Biochemist: Our target is tRNA 2'-phosphotransferase 1-like isoform X1 from Macrosteles quadrilineatus: MNEQNIVQLSKTLSWLLRHGAHKENLPISSDGFLAVEHVLKHKQFNGKCSVKDIEHIVMSDAKKRYTLRTDANGKLEVKANQGHSMKMVLSSTDLPMM

The starting design is an antibody Fv: VH: EVQLQQSGPELVQPGASVKISCKTSGYNFTNFAVHWVKQSHGKSLEWIGGIQPEDGKTSYKQSFKDKATLTVDKSSSTAYMELNSLTSEDSAVYYCATLARFYWGQGTLVTVSA VL: DILLTQSPAILSVSPGERVSFSCRASQSVGSSLHWFQQRINGSPRLLIEYADILSSGIPSRFSGSGSGTDFTLTINSVESEDIADYYCQQTDSTPHTFGSGTKLEIK

Structure prediction before any mutation:
Amino acid sequence: MNEQNIVQLSKTLSWLLRHGAHKENLPISSDGFLAVEHVLKHKQFNGKCSVKDIEHIVMSDAKKRYTLRTDANGKLEVKANQGHSMKMVLSSTDLPMM
Amino acid sequence: EVQLQQSGPELVQPGASVKISCKTSGYNFTNFAVHWVKQSHGKSLEWIGGIQPEDGKTSYKQSFKDKATLTVDKSSSTAYMELNSLTSEDSAVYYCATLARFYWGQGTLVTVSA
Amino acid sequence: DILLTQSPAILSVSPGERVSFSCRASQSVGSSLHWFQQRINGSPRLLIEYADILSSGIPSRFSGSGSGTDFTLTINSVESEDIADYYCQQTDSTPHTFGSGTKLEIK
């Protein structure tokens, strides 16, 4: 995945999680998590990315704007973190490592 | 890169226990459940259960509730599965997997000798 | 528990042929159905996620289709490296279950 495609997908992901899911009545949780399945099947992503691409967007984001996790049933889900900026970019030892 | 490195093969006697380790690296261990899968000789894959490292919550297939115990050590990013009261039917390759089935360990062969 | 029935148990084809693998679920799993390849002595390798999404790094000759109860994995031109066992897995509900597998042989 090239750097420009990752930047474009990350911007679209932020929009989807902060605004689009609610506007489109997607099943976003009260704490902001959306199943990655809904991201991958969304028209802005479908045919463009897989789970590994979402993982890469989350793990490579210097601002730590996203949380990717598995819920209690093993469902993979992603949220946009609240707008609190991080004063320090995580070191490689603090990131979910690739 | 994400890696799941499992402990080496085990040759054990009936009635014993084994503890298999799955050491992870390259991702945020506490955010993703670790799943364990059994593959008997010449047979299909069977989900044993999963553990969420953040809170230690587990989910088991009913047939494994009294056979397997899943634990984690967050400080070493390692998941464990203990199998108790071993019989020849427990002889299999056991896998750990994480991050929505994308990353798998190399497998751990357990052989229960008669 | 959701039963996944894979058919046939063995497929034997020549290089370059198109091959399809069937997986049927005992109840609807929506699109929460995934396909794995397992070569001899290897770990399972994810091919298709959520019924029809090609996993990263997987050759485009692999594709998936279906929803609900009937799912298909297709290799549009089989290569010798595709000799393996192929499994479907549902993750719609726990326990997560696998099909019994289809062995692909190359003549």

How does it sit?

Structural biologist: All structures and binding effects here come from computational prediction, not from bench measurements. Numbering runs sequentially along each chain.

Heavy-chain Asn31, Phe32 and Gln52 meet the target strand from Leu68 to Thr70, while heavy-chain CDR3 lies against the target helix bearing Lys52 and Glu55. Light-chain CDR1 and CDR2 cover another target helix, at Glu37, Leu40 and Lys41. This is our initial working design.

Biochemist: What happens with light-chain p.Glu49Asp and p.Asp52Leu?

Structural biologist: Glu49, a framework residue, rests on target Val51 and hydrogen-bonds to its backbone, while Asp52 forms a salt bridge with target Lys41. The mutant shows a large predicted loss. Neither replacement keeps a steady contact, and the binder shifts. Aspartate may be too short, and leucine cannot pair with a charge, but their effects are not separated.

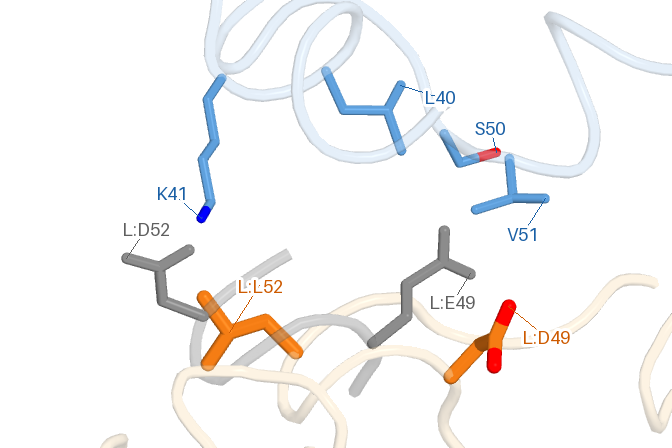
Light-chain p.Glu49Asp and p.Asp52Leu near target Lys41 and Val51, with old side chains gray, new ones orange and target residues blue. Here and below, any dashes link polar atoms that lie close in one sampled model; the description keeps to bonds found in a majority of the models.

Biochemist: And heavy-chain p.Asn31Ala with light-chain p.Ser31His and p.Ser32Ala?

Structural biologist: Asn31 hydrogen-bonds to the target backbone at Leu68 and Thr70 and leans on Arg69. Ser31 hydrogen-bonds to target Glu37, which Ser32 only grazes. The combination is predicted to be tolerated, without benefit, so it is not kept. The binder shifts and the bonds to Leu68 and Glu37 go. Heavy-chain Ala31 retains the Arg69 contact and the backbone bond to Thr70, which may matter more.

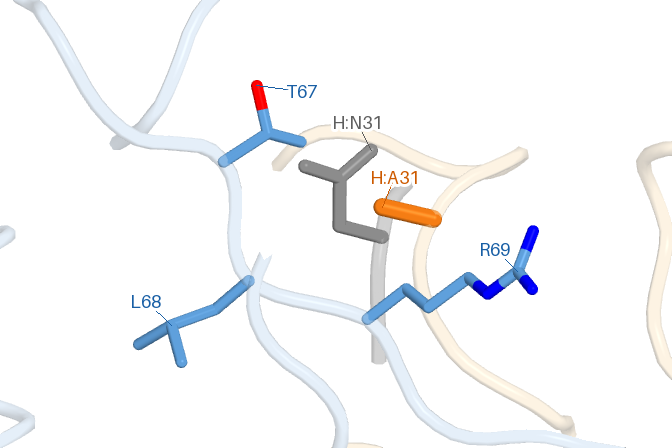
Heavy-chain p.Asn31Ala beside target Thr67, Leu68 and Arg69.

Biochemist: What about heavy-chain p.Phe102Met?

Structural biologist: Phe102 lies against target Lys52. Predicted affinity increases, and this becomes the working design. Methionine keeps that contact and also reaches target Val51. A flexible, nonaromatic side chain probably fits this helix more easily than a rigid ring.

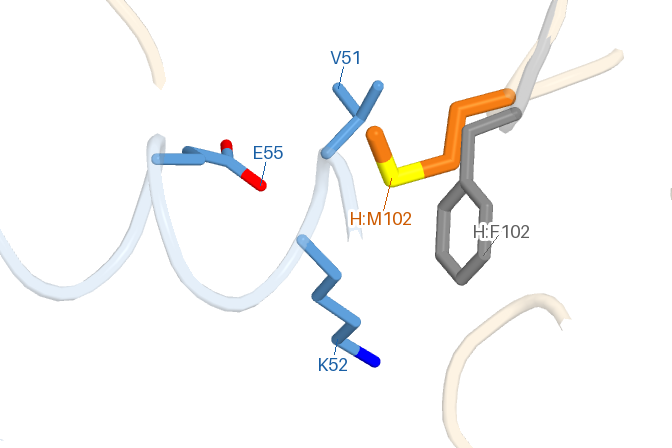
Heavy-chain p.Phe102Met beside target Val51, Lys52 and Glu55.

Biochemist: How does light-chain p.Glu49Gln fare?

Structural biologist: Glu49 supplies that hydrogen bond to the backbone of target Val51. The mutant scores below the working design. Glutamine still touches Val51 but loses the bond. Since aspartate also lost it, I infer that this site favors both glutamate's reach and its carboxylate, a good partner for a backbone NH.

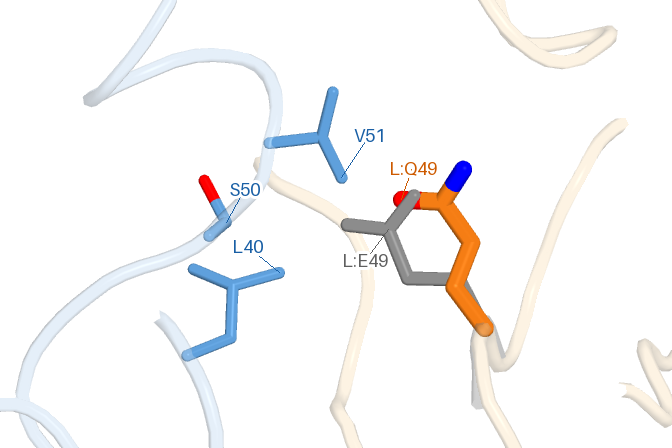
Light-chain p.Glu49Gln with target Leu40, Ser50 and Val51.

Biochemist: What does light-chain p.Ser31Arg do?

Structural biologist: It replaces the serine bonded to target Glu37. Predicted affinity decreases sharply. Arginine finds no stable partner despite that nearby acid, the binder moves, and heavy-chain contacts with target Leu68, Leu76 and Glu55 are lost. Histidine gave up the same serine bond in a tolerated mutant, so trouble accommodating arginine is a likelier cause than the missing bond alone.

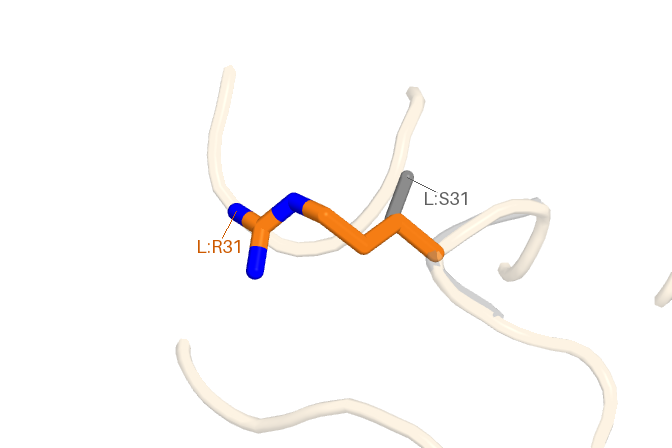
Light-chain p.Ser31Arg, with the old binder superimposed on the new pose.

Biochemist: And heavy-chain p.Ala33Met with light-chain p.Ser93Lys?

Structural biologist: Ala33 hydrogen-bonds through its backbone to target Thr70, while Ser93 has no consistent contact. There is a predicted gain, and both mutations join the working design. Met33 keeps the bond and adds packing on target Gly74, and heavy-chain Asn31 and Gln52 gain bonds to Thr70. Lys93 stays unengaged, so methionine filling space beside the strand is the plausible cause, though it is not tested alone.

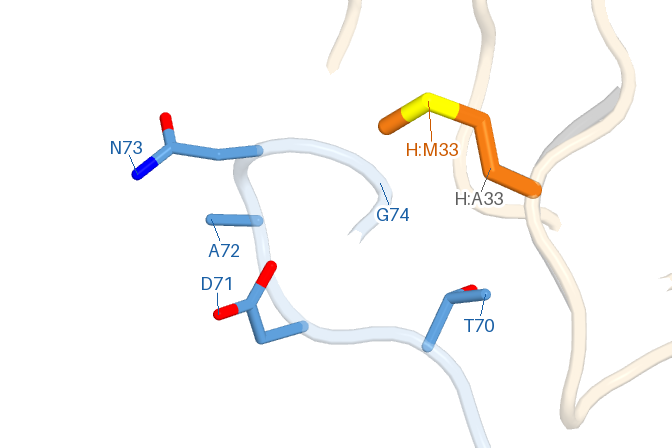
Heavy-chain p.Ala33Met beside target Thr70 through Gly74.

Biochemist: What about light-chain p.Ser31Arg, p.Asp52Asn and p.Leu54Val together?

Structural biologist: Ser31 bonds to target Glu37, Asp52 pairs with target Lys41, and Leu54 brushes target Ser50. The set is predicted to be severely damaging. Neutral Asn52 loses the salt bridge, and light-chain Tyr50 and Ile53 also release Lys41, which Arg31 only skims. That probably hurts, although the arginine alone already brings a large predicted loss.

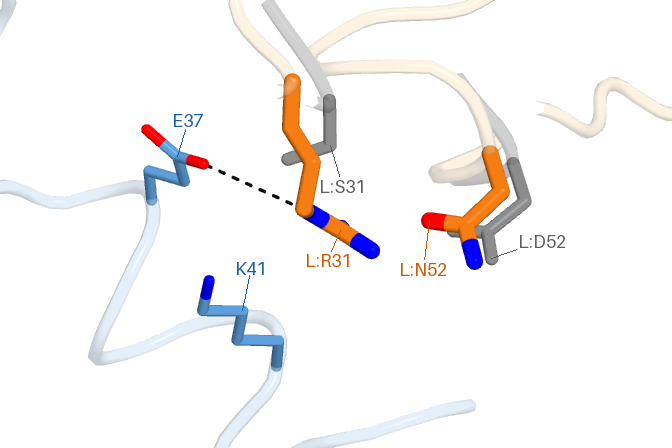
Light-chain p.Ser31Arg and p.Asp52Asn near target Glu37 and Lys41.

Biochemist: How do heavy-chain p.Gln52Tyr and p.Arg101Val compare?

Structural biologist: Gln52 hydrogen-bonds to the backbone and side chain of target Thr70, whereas Arg101 has no lasting contact. Predicted affinity is essentially unchanged, and the working design stays. Tyr52 only grazes target Arg69 and Thr70, and Val101 remains unengaged. The contacts don't explain why losing those bonds costs so little.

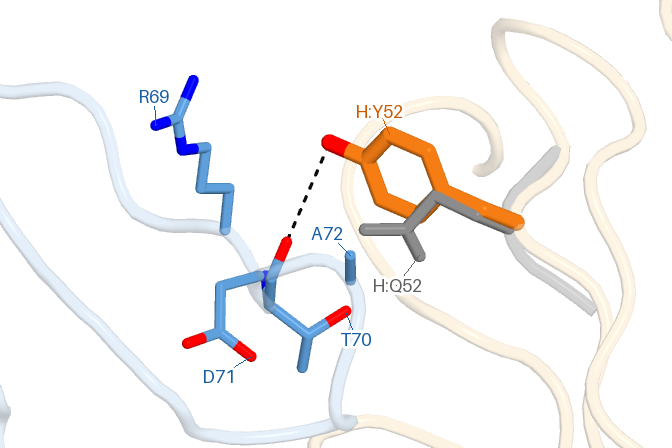
Heavy-chain p.Gln52Tyr alongside target Arg69 through Ala72.

Biochemist: What follows from heavy-chain p.Met33Glu, p.Leu99Ile and p.Met102Phe?

Structural biologist: Met33 meets target Thr70 and Gly74, Leu99 lightly touches target Glu55, and Met102 rests on target Lys52. The mutant scores far below the working design. It cannot be placed reliably on the target, so there are no new contacts to interpret. It restores the less favored phenylalanine and puts a charge where methionine packed, and either could contribute.

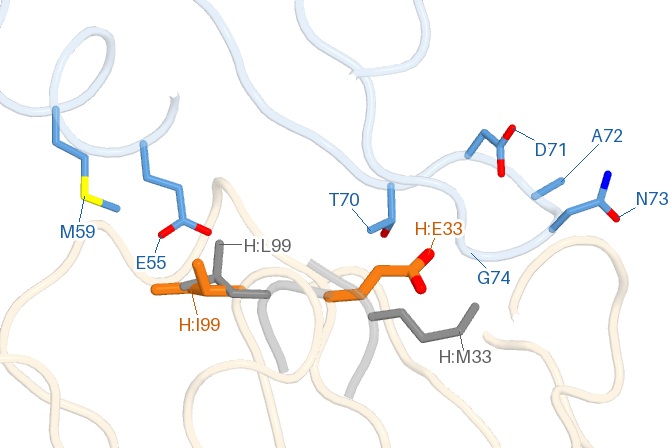
Heavy-chain p.Met33Glu and p.Leu99Ile with target Glu55, Thr70 and Gly74.

Biochemist: And heavy-chain p.Phe32Val and p.Gln52Asp with light-chain p.Leu54Asn?

Structural biologist: Phe32 nestles against target Leu68, Arg69 and Leu76, Gln52 bonds to target Thr70, and Leu54 skims target Ser50. The predicted loss is large. The binder shifts, taking Val32 to target Glu55, Val58 and Met59, while heavy-chain Asp52 and Asn31 leave the strand. Asn54 still skims Ser50. I suspect the aromatic ring helps hold the heavy chain in register.

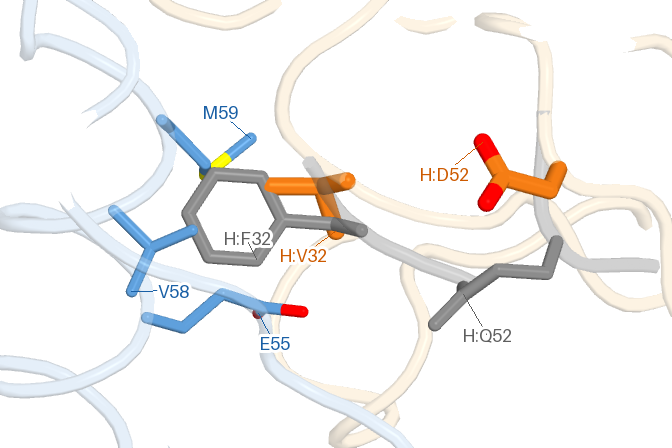
Heavy-chain p.Phe32Val and p.Gln52Asp with target Glu55, Val58 and Met59, the old binder overlaid on the new pose.

Biochemist: What about heavy-chain p.Phe32Tyr and p.Met33Tyr with light-chain p.His96Gln?

Structural biologist: Phe32 and Met33 sit along that target strand, and His96 bonds to the backbone of target Asn73. Predicted affinity decreases greatly. Tyr32 keeps target Leu68 and Leu76 but loses Arg69, Tyr33 spreads over target Thr70 to Ala72, and Gln96 engages Asn73 more extensively. However, heavy-chain Asn31 loses contacts from Leu68 to Thr70, and the gains around the loop apparently cannot compensate.

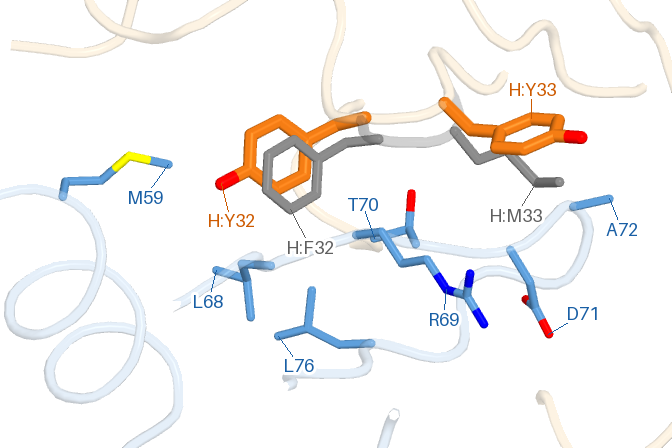
Heavy-chain p.Phe32Tyr and p.Met33Tyr near target Leu68 through Ala72 and Leu76.

Biochemist: How about light-chain p.Ile53Leu, p.Ser55Val and p.Asp92Ser?

Structural biologist: Ile53 lies against target Leu40, Lys41 and Ser50, Ser55 just reaches Ser50, and Asp92 has no regular partner. This mutant also scores far below the working design. Leu53 and Val55 lose Ser50, and Ser92 only brushes target Asn73. Heavy-chain Asn31 again loses its strand contacts, a distant effect that the local changes don't readily explain.

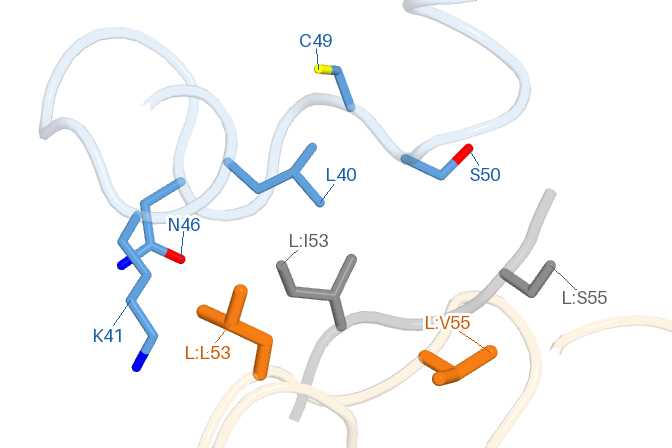
Light-chain p.Ile53Leu and p.Ser55Val near target Leu40, Lys41 and Ser50.

Biochemist: What do heavy-chain p.Asn31Arg, p.Met33Ala and p.Met102Tyr give?

Structural biologist: Asn31 spans target Leu68 to Thr70, Met33 covers target Gly74, and Met102 meets target Lys52. Together they are predicted to be highly damaging when replaced this way. Arg31 reaches target Thr67 but drops the Leu68 bond, Ala33 leaves Gly74, and Tyr102 makes no steady contact. Removing the methionines associated with earlier predicted gains probably contributes.

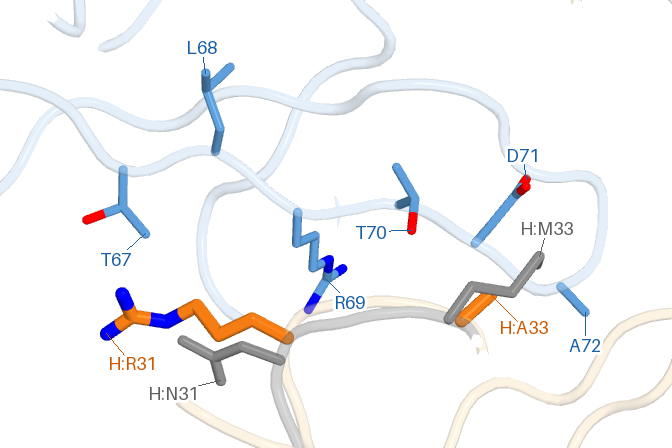
Heavy-chain p.Asn31Arg and p.Met33Ala along target Thr67 through Ala72, the old binder overlaid on the new pose.

Biochemist: And heavy-chain p.Met33Ile and p.Met102Ala with light-chain p.His96Ile?

Structural biologist: The methionines touch target Gly74 and Lys52, respectively, and His96 bonds to target Asn73. The result is a large predicted loss. Ile33 packs against target Thr70 instead of Gly74, Ala102 still touches Lys52, and Ile96 disengages. Isoleucine's side chain cannot hydrogen-bond, so a poorer hold around Asn73 and Gly74 is one possible cause.

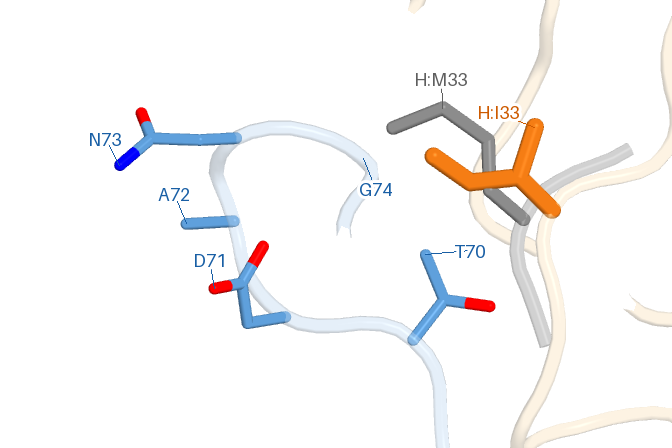
Heavy-chain p.Met33Ile beside target Thr70 through Gly74.

Biochemist: What does heavy-chain p.Met102Leu do alone?

Structural biologist: Met102 rests on target Lys52. The swap is predicted to be tolerated, with no clear change, so methionine stays. Leucine makes the same contact, suggesting that an aliphatic side chain suffices and sulfur is unnecessary.

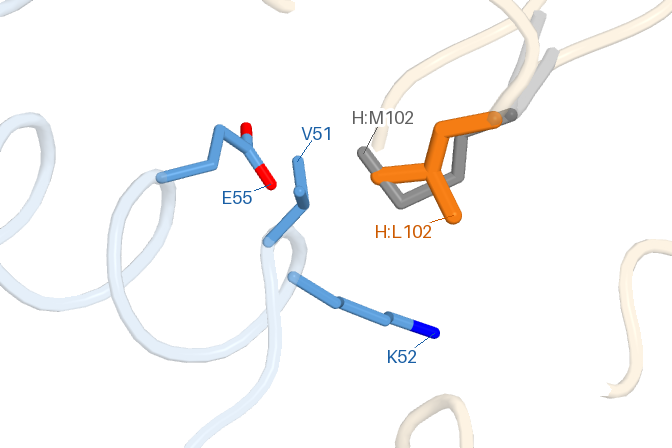
Heavy-chain p.Met102Leu beside target Val51, Lys52 and Glu55.

Biochemist: What about heavy-chain p.Ala100Gly and p.Met102Ala with light-chain p.Ser32Tyr?

Structural biologist: Ala100 grazes target Leu76, Met102 contacts target Lys52, and Ser32 scarcely reaches target Glu37. The mutant scores above the working design and replaces it. Gly100 and Ala102 preserve the old contacts, while Tyr32 lies against target Glu37 and Lys75. Heavy-chain Tyr103 trades its bond to target Glu55 for packing on Lys52. The new ring plausibly fills space that serine left open, but no mutant isolates it.

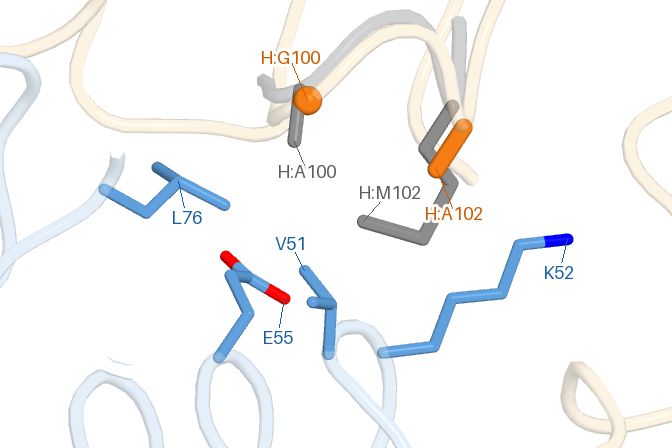
Heavy-chain p.Met102Ala and p.Ala100Gly with target Val51, Lys52, Glu55 and Leu76.

Biochemist: Which design comes out best overall?

Structural biologist: That one, which scores far above the start and has a confidently predicted interface. Relative to the start, it carries heavy-chain p.Ala33Met, p.Ala100Gly and p.Phe102Ala, plus light-chain p.Ser32Tyr and p.Ser93Lys.

Its sequence is: VH: EVQLQQSGPELVQPGASVKISCKTSGYNFTNFMVHWVKQSHGKSLEWIGGIQPEDGKTSYKQSFKDKATLTVDKSSSTAYMELNSLTSEDSAVYYCATLGRAYWGQGTLVTVSA VL: DILLTQSPAILSVSPGERVSFSCRASQSVGSYLHWFQQRINGSPRLLIEYADILSSGIPSRFSGSGSGTDFTLTINSVESEDIADYYCQQTDKTPHTFGSGTKLEIK

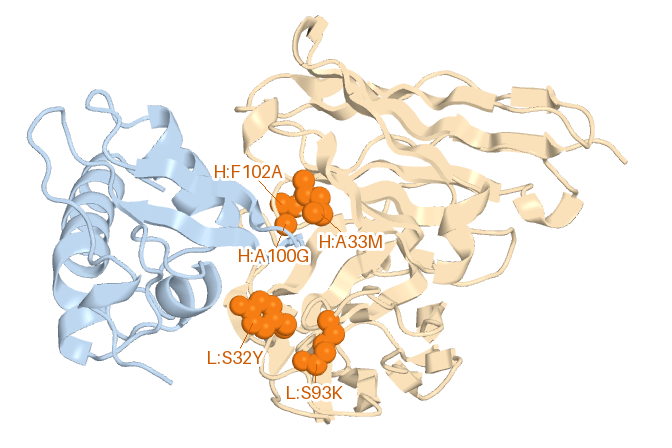
The final complex, with the target pale blue, the binder pale orange and side chains that differ from the start as orange spheres.

Biochemist: So what does this target want from a binder?

Structural biologist: The predictions favor a heavy chain held along target Leu68 to Thr70, with backbone bonding from heavy-chain position 31, phenylalanine at 32 and methionine at 33. Heavy-chain position 102 favors an aliphatic side chain against target Lys52, while heavy-chain Gln52 appears replaceable in at least one combination.

On the light chain, they favor glutamate at 49 for the backbone of target Val51, and serine over arginine at 31. Evidence from combined mutations also supports light-chain Asp52 for the charge of target Lys41, Ile53 against target Leu40 and Ser50, Tyr32 against target Glu37 and Lys75, and His96 bonding to target Asn73.

They disfavor aromatic rings at heavy-chain 102, shortening or neutralizing light-chain Glu49, and adding contacts elsewhere at the expense of the hold on the target strand.